# Designing a minibinder against a BRO-N domain protein

A leucine on a loop of the target sits among side chains from the binder's first and third helices. The target is a BRO-N domain-containing protein from Haematospirillum, or possibly one domain of it, and the binder is a 63-residue helical miniprotein.

Target sequence: MMYRAKTKHADLKGVFFRDRLLRYLEDSGVRIFESLSYSKQWWFLAQDVCRLLEIRNSRATLARLDEDDKDTLTVGTPGSTRALTIMSEDGVRRLVRTGRTSGARWARRRMKD

Starting binder: MDEERRRLLREFRRARRAADRSPAAAREALRRLRRGFGDLPDAELDRILIQHNVEETLAEEAQ

In silico complex, binder last:
Amino acid sequence: MMYRAKTKHADLKGVFFRDRLLRYLEDSGVRIFESLSYSKQWWFLAQDVCRLLEIRNSRATLARLDEDDKDTLTVGTPGSTRALTIMSEDGVRRLVRTGRTSGARWARRRMKD
Amino acid sequence: MDEERRRLLREFRRARRAADRSPAAAREALRRLRRGFGDLPDAELDRILIQHNVEETLAEEAQ
């Protein structure tokens, strides 16, 4: 059971969302990135989403997303580079809607509320 | 990438995160970003922006 932290309001450094699911993702530590696109305004680090939703086989799950709902970026630090997958809000909602894990069921409650 | 362009990317990121409270500021930050990058096609600018936003987030976490 996931506990929501409500003990202290600070000027939040994160994104302010009116959508309950998006607020839940942000509050759960899912990393969120801004886009220029009006139709795909927010992108999410796929590894964070899969962790929250308790998806074991993330590679297979992400492979089934539409190509418009995912992207792979190469990021680097001095001496090290790595590939990261990001996913669209539509991709996240699809995983939350169709997931069978406890994490997905818990997140789905935010879509109904 | 020069310092001015990097500053515009940071300003847009901040304004976009606050857009629910200040939509006009987010629109102005977008205009300034487009101008500063020489009116690149939006798809190209978006790739630059997303890359920057990911790198900025990871750098903040490393501190």
């Amino acid at each position: 059971m996931m506990y929501r932290a409500k003990t202290k309001h600070a000027d939040l450094k994160g994104v302010f969302f009116r959508d309950r699911l998006l607020r839940y993702l942000e509050d759960s530590g899912v990393r969120i990135f801004e886009s220029l696109s009006y139709s795909k305004q927010w992108w999410f680090l796929a590894q964070d989403v899969c962790r929250l939703l308790e998806i074991r086989n993330s590679r297979a799950t992400l492979a089934r997303l539409d190509e418009d709902d995912k992207d792979t970026l190469t990021v680097g630090t001095p001496g090290s580079t790595r590939a990261l997958t990001i996913m669209s809000e539509d991709g996240v909602r699809r995983l939350v809607r169709t997931g069978r894990t406890s994490g997905a069921r818990w997140a789905r409650r935010r879509m109904k509320d | 990438m020069d310092e001015e362009r990097r500053r515009l990317l940071r300003e847009f990121r901040r304004a976009r995160r606050a857009a629910d409270r200040s939509p006009a500021a987010a629109r102005e930050a977008l205009r300034r970003l487009r101008r500063g990058f020489g009116d690149l096609p939006d798809a190209e600018l978006d790739r630059i922006l997303i890359q920057h936003n990911v790198e900025e987030t990871l750098a903040e976490e490393a501190q």

The leucine is target L36, which follows F33 and E34 on a strand and S35 in the loop. All structures and binding outcomes here are computer predictions, not measurements. Each variant is made from the incumbent, the best design so far, and compared with it.

## Variant 1

Problem: What does D20→E, in binder helix 1, do?

Solution: Predicted binding is essentially unchanged, and the incumbent stays. D20 only grazes target F16 and R18, whereas the longer E20 rests against F16. Binder R17 meanwhile loses its hydrogen bond to the target's I32 backbone.

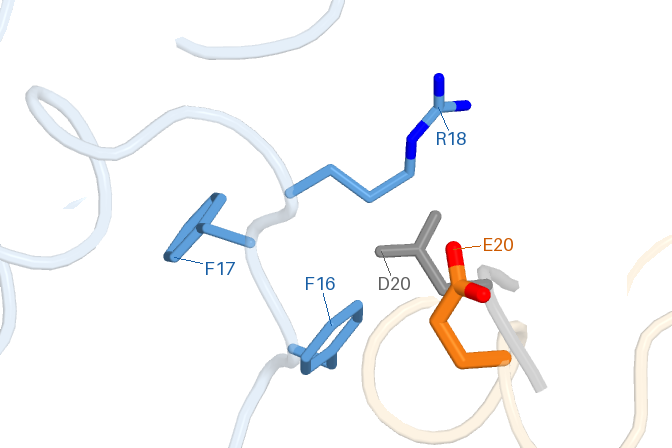
D20→E beside target F16, F17 and R18, with the old side chain gray, the new one orange and target residues blue. Only one of the repeated predictions is pictured each time, with dashes for its possible hydrogen bonds; only those that persist from model to model count as bonds in the text.

## Variant 2

Problem: How does E61→R, near the end of helix 3, fare?

Solution: Predicted binding is weaker, so E61 stays. The glutamate forms a salt bridge with target R31. Arginine still lies against R31, but brings like charges together, probably turning attraction into repulsion.

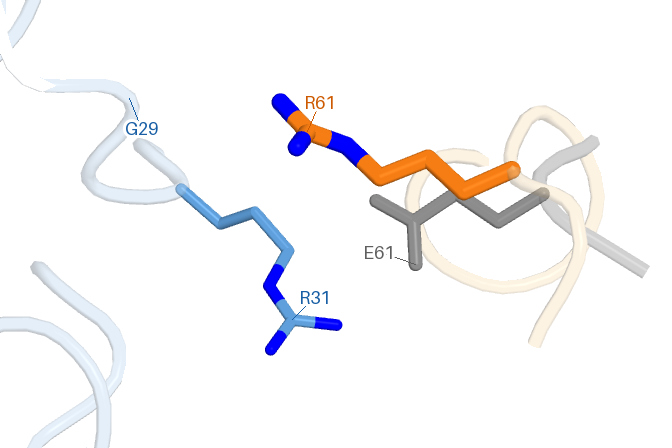
E61→R near target G29 and R31, with the old binder overlaid on the new pose.

## Variant 3

Problem: What follows from R13→Q/A26→F/N53→I, one replacement in each helix?

Solution: This is a much poorer predicted binder and is dropped. Q13 loses the arginine's salt bridge to target E34. N53 packs on target F33 and hydrogen-bonds to E34, while the nonpolar I53 meets R31 instead in a shifted pose. Position 26 has no steady contact either way. Losing the E34 interactions is a plausible cause, but no replacement is isolated.

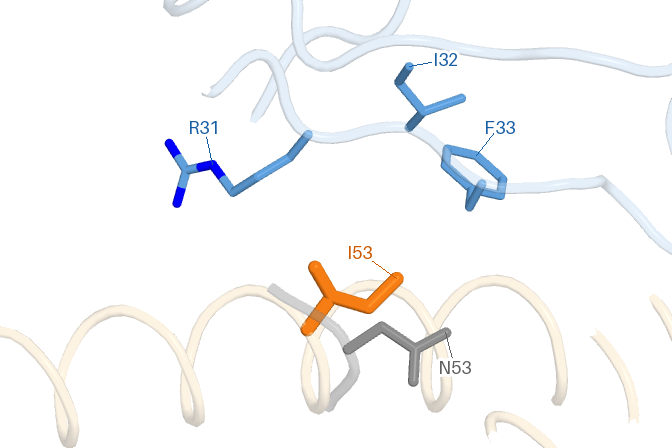
N53→I near target R31, I32 and F33, with the old binder overlaid on the new pose.

## Variant 4

Problem: What is the effect of R16→D/L30→F/T57→V, again spanning all three helices?

Solution: The combination is predicted to impair binding greatly and is discarded. Binder R16 lies against target E34 and W42 and hydrogen-bonds to the S35 backbone. The short, acidic D16 merely brushes the target's N-terminus as the pose moves. F30 gains packing on target L36, but V57 loosens the threonine's contact with R31 and F33. Blame cannot be divided among the three.

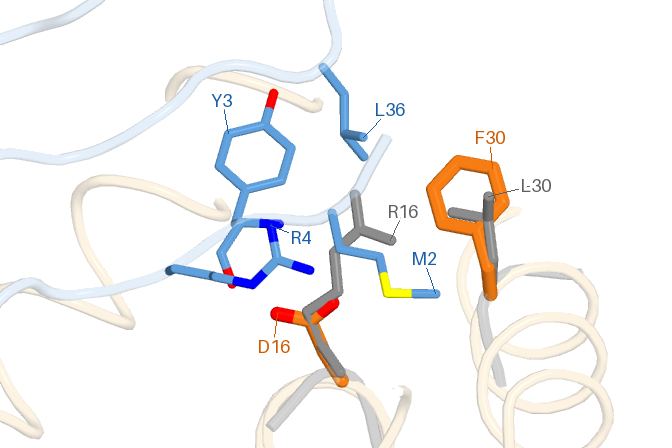
R16→D/L30→F with target M2, Y3, R4 and L36, the old binder overlaid on the new pose.

## Variant 5

Problem: What happens with F12→L in helix 1?

Solution: Predicted binding is far weaker, so F12 remains. Its ring packs against target L36, and with leucine the complex has no reliable modelled arrangement. Both residues are hydrophobic, which suggests that the ring's size or shape matters.

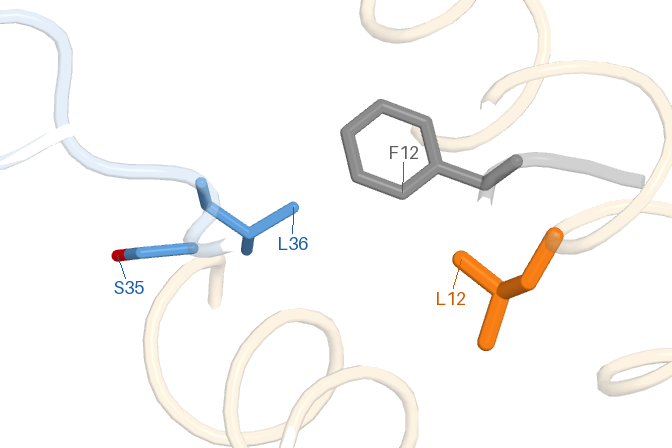
F12→L near target S35 and L36, with the variant overlaid on the earlier pose.

## Variant 6

Problem: How does L58→E, in helix 3, compare?

Solution: It is a far poorer predicted binder, and L58 is retained. The leucine sits against target V75, whereas glutamate forms salt bridges with target R31 and R82. These apparently cannot make up for placing a charge where nonpolar side chains meet.

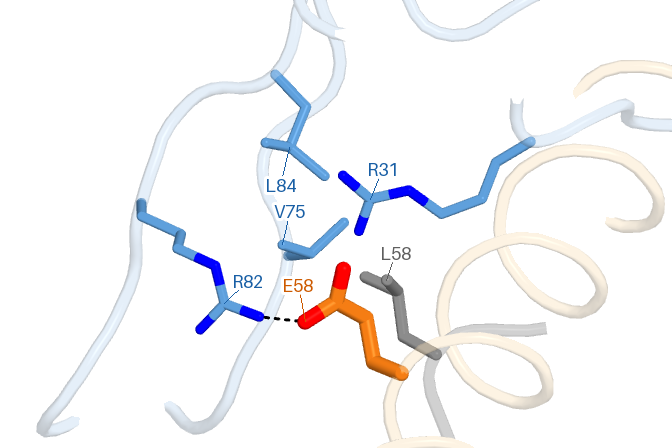
L58→E among target R31, V75, R82 and L84.

## Variant 7

Problem: What comes of R16→Q/R17→K/L45→N, in helices 1 and 3?

Solution: Predicted binding is much weaker, and the incumbent stands. In the incumbent, both arginines engage target E34, R17 through a salt bridge, and binder L45 packs on target L36. The variant cannot be placed with confidence, so its contacts are unknown and no single replacement can be blamed.

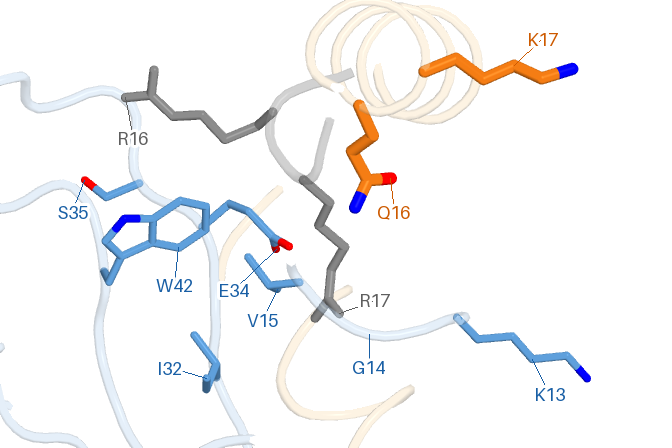
R16→Q/R17→K near target E34, S35 and W42, with the variant overlaid on the earlier pose.

## Variant 8

Problem: What does R16→K, in helix 1, do by itself?

Solution: It is predicted to improve binding and becomes the incumbent. Lysine keeps the positive charge, the packing against target E34 and W42, and the hydrogen bond to the S35 backbone. Since the contacts match arginine's, they do not explain the gain.

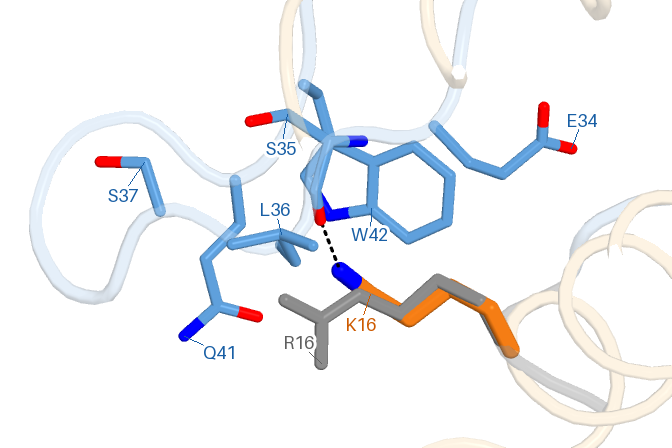
R16→K beside target E34, S35 and W42.

## Variant 9

Problem: How does T57→I, in helix 3, affect the design?

Solution: Predicted binding is far weaker, so threonine stays. Both side chains touch target R31 and F33. With isoleucine, however, binder N53 leaves F33, and binder K16 and I50 lose interactions with target S35. The bulkier side chain may disturb how the helix seats.

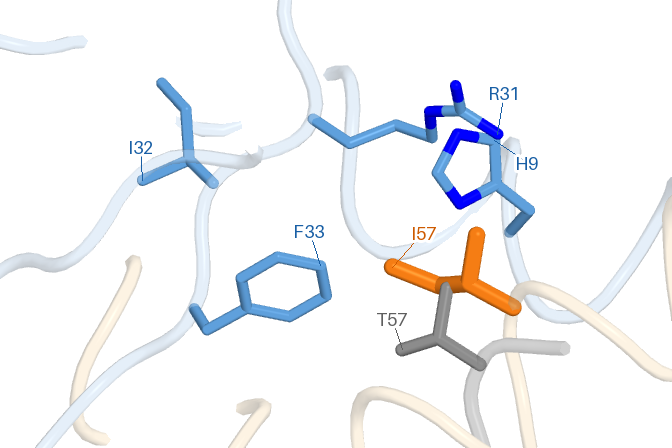
T57→I beside target H9, R31 and F33.

## Variant 10

Problem: What results from L45→H, early in helix 3?

Solution: The replacement is predicted to impair binding severely and is not kept. Leucine packs against target L36, while histidine finds no lasting contact. The pose shifts, and binder R13 loses its salt bridge to target E34, although binder K16 gains one. A polar ring seems a poor substitute in this hydrophobic cluster.

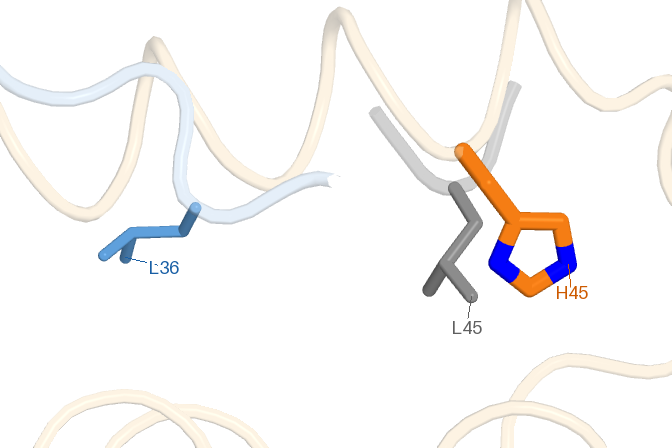
L45→H beside target L36.

## Variant 11

Problem: How does R13→K/R27→T/D42→L, with a replacement in each helix, perform?

Solution: It is a much poorer predicted binder and is set aside. K13 gives up the arginine's salt bridge and only skims target E34 and D11. L42 touches target L36 more lightly than aspartate does, and position 27 stays off the interface. Binder K16 trades its packing on target E34 and W42 for a salt bridge to E34. The individual effects cannot be separated.

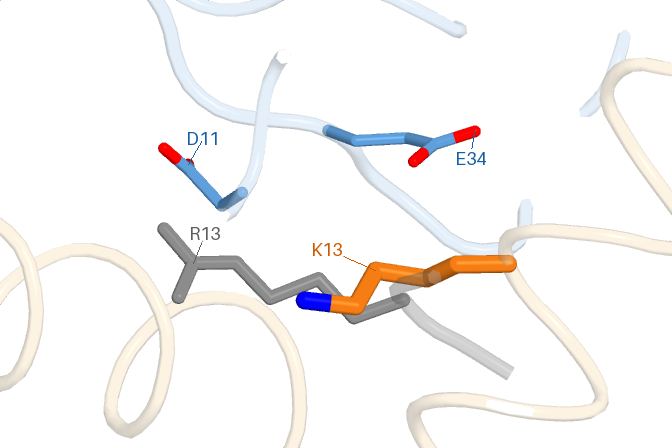
R13→K near target D11 and E34.

## Variant 12

Problem: What is the result of E61→W in helix 3?

Solution: Predicted binding is much weaker, and glutamate is kept. Tryptophan lies against target R31 but cannot form the salt bridge. Together with variant 2, this suggests that the position needs negative charge more than contact area.

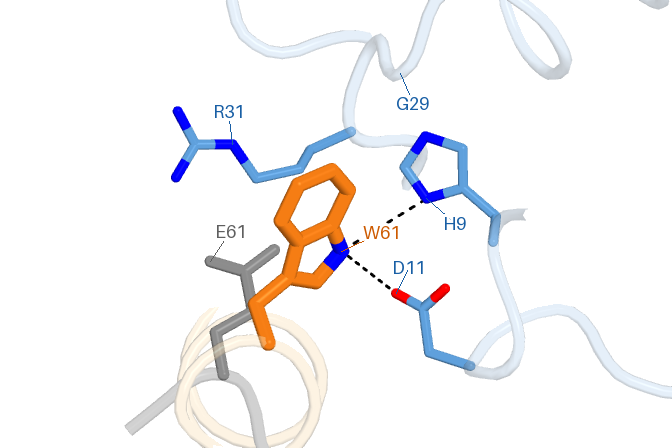
E61→W near target H9, D11, G29 and R31.

## Variant 13

Problem: What happens with F12→Y/K16→R/D42→L, in helices 1 and 3?

Solution: Predicted binding is stronger, and all three replacements enter the new incumbent. Y12 and L42 both pack on target L36, as their predecessors do, but L42 offers it a nonpolar partner in place of an acid. R16 swaps the lysine's contacts for a salt bridge with target E34. Binder R13 moves from E34 to target D11, and binder R47 gains contact with target D71.

No replacement earns the credit alone. D42→L also appears in variant 11, and lysine is favored over arginine in variant 8, so context probably matters.

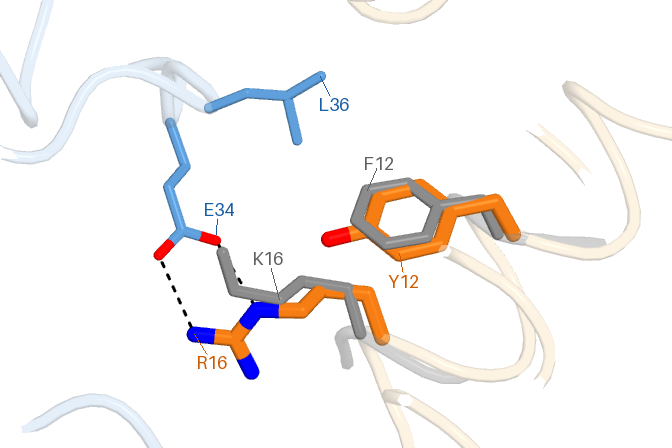
F12→Y/K16→R beside target E34 and L36, with the old binder overlaid on the new pose.

## Variant 14

Problem: How does L58→M, in helix 3, fare?

Solution: This is a poorer predicted binder, so leucine stays. In this incumbent, L58 only lightly touches target R31, V75 and L84. Methionine packs more firmly on R31 and L84, but the pose shifts and binder R13 and R16 lose their salt bridges, while binder R17 gains one with target E34. The extra local contact may come at the expense of the overall fit.

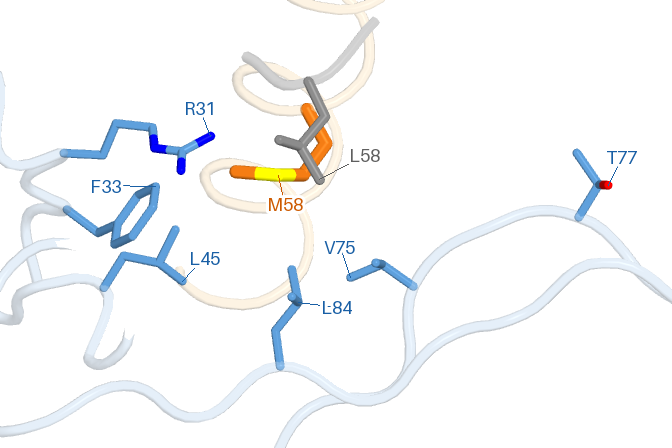
L58→M among target R31, F33, V75 and L84.

## Variant 15

Problem: What does T57→I do in the present incumbent?

Solution: It is again predicted to impair binding greatly and is rejected. Threonine now rests on target H9 and F33, and isoleucine keeps only F33. Binder R13 and R17 also lose their contacts with target D11 and A10. The same outcome in two backgrounds suggests a preference for threonine's smaller size or its hydroxyl.

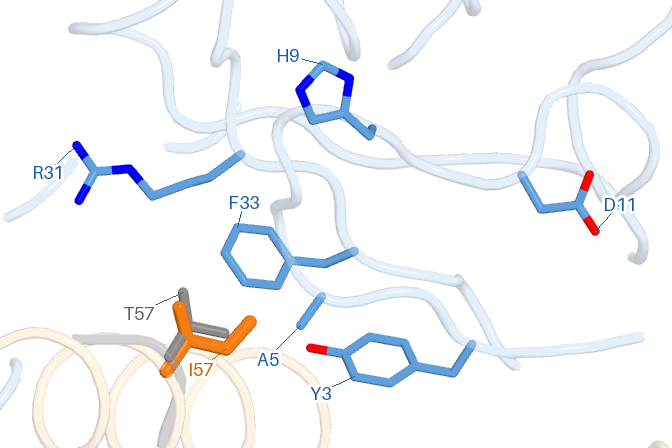
T57→I near target H9, D11, R31 and F33.

## Variant 16

Problem: What follows from R16→K/D46→H/Q51→V, in helices 1 and 3?

Solution: Predicted binding is far weaker, and the incumbent holds. K16 packs on target E34 and W42 without the arginine's salt bridge. H46 still touches target S35 and L36, but lacks the aspartate's hydrogen bonds to S35 and the L36 backbone. V51 keeps contact with target L73 but loses the hydrogen bond to the T74 backbone. These polar losses plausibly contribute, though their shares are unknown.

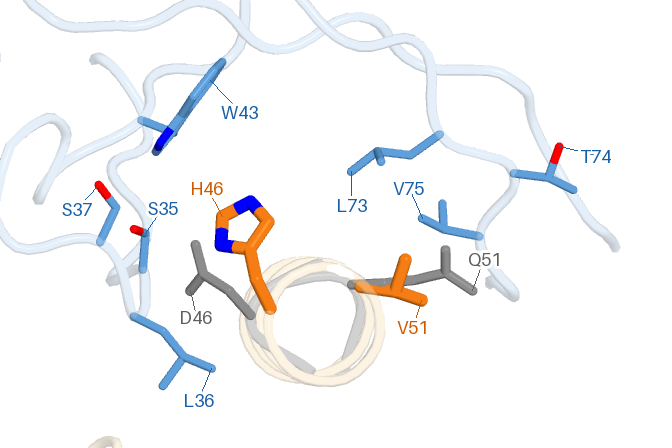
D46→H/Q51→V near target S35, L36, L73 and T74.

## The final design

Variant 13 is the best predicted binder, and its modelled interface is a confident one. Because position 16 returns to arginine, it differs from the start only by F12→Y/D42→L.

Final binder: MDEERRRLLREYRRARRAADRSPAAAREALRRLRRGFGDLPLAELDRILIQHNVEETLAEEAQ

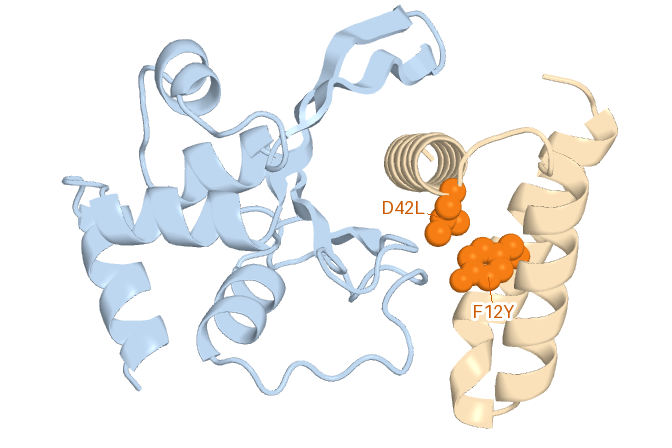
The final complex, with the target pale blue, the binder pale orange and side chains that differ from the start as orange spheres.

## What this target wants

The predictions favor a hydrophobic cluster around target L36: an aromatic ring at binder position 12 and leucine at 45, joined by leucines at 30, 42 and 49. Beside it, binder N53, V54 and T57 cover target F33, with leucine preferred at 58.

They also favor complementary charges: an acid at binder 61 facing target R31, and arginine or lysine at 16 near target E34. The final design further pairs binder R13 with target D11 and binder R47 with target D71. Binder D46 and Q51 supply hydrogen bonds to the target backbone that look worth keeping, though neither is tested alone.

The replacements to avoid, on these predictions, are leucine at 12, histidine at 45, isoleucine at 57, glutamate or methionine at 58, and anything that removes the negative charge at 61.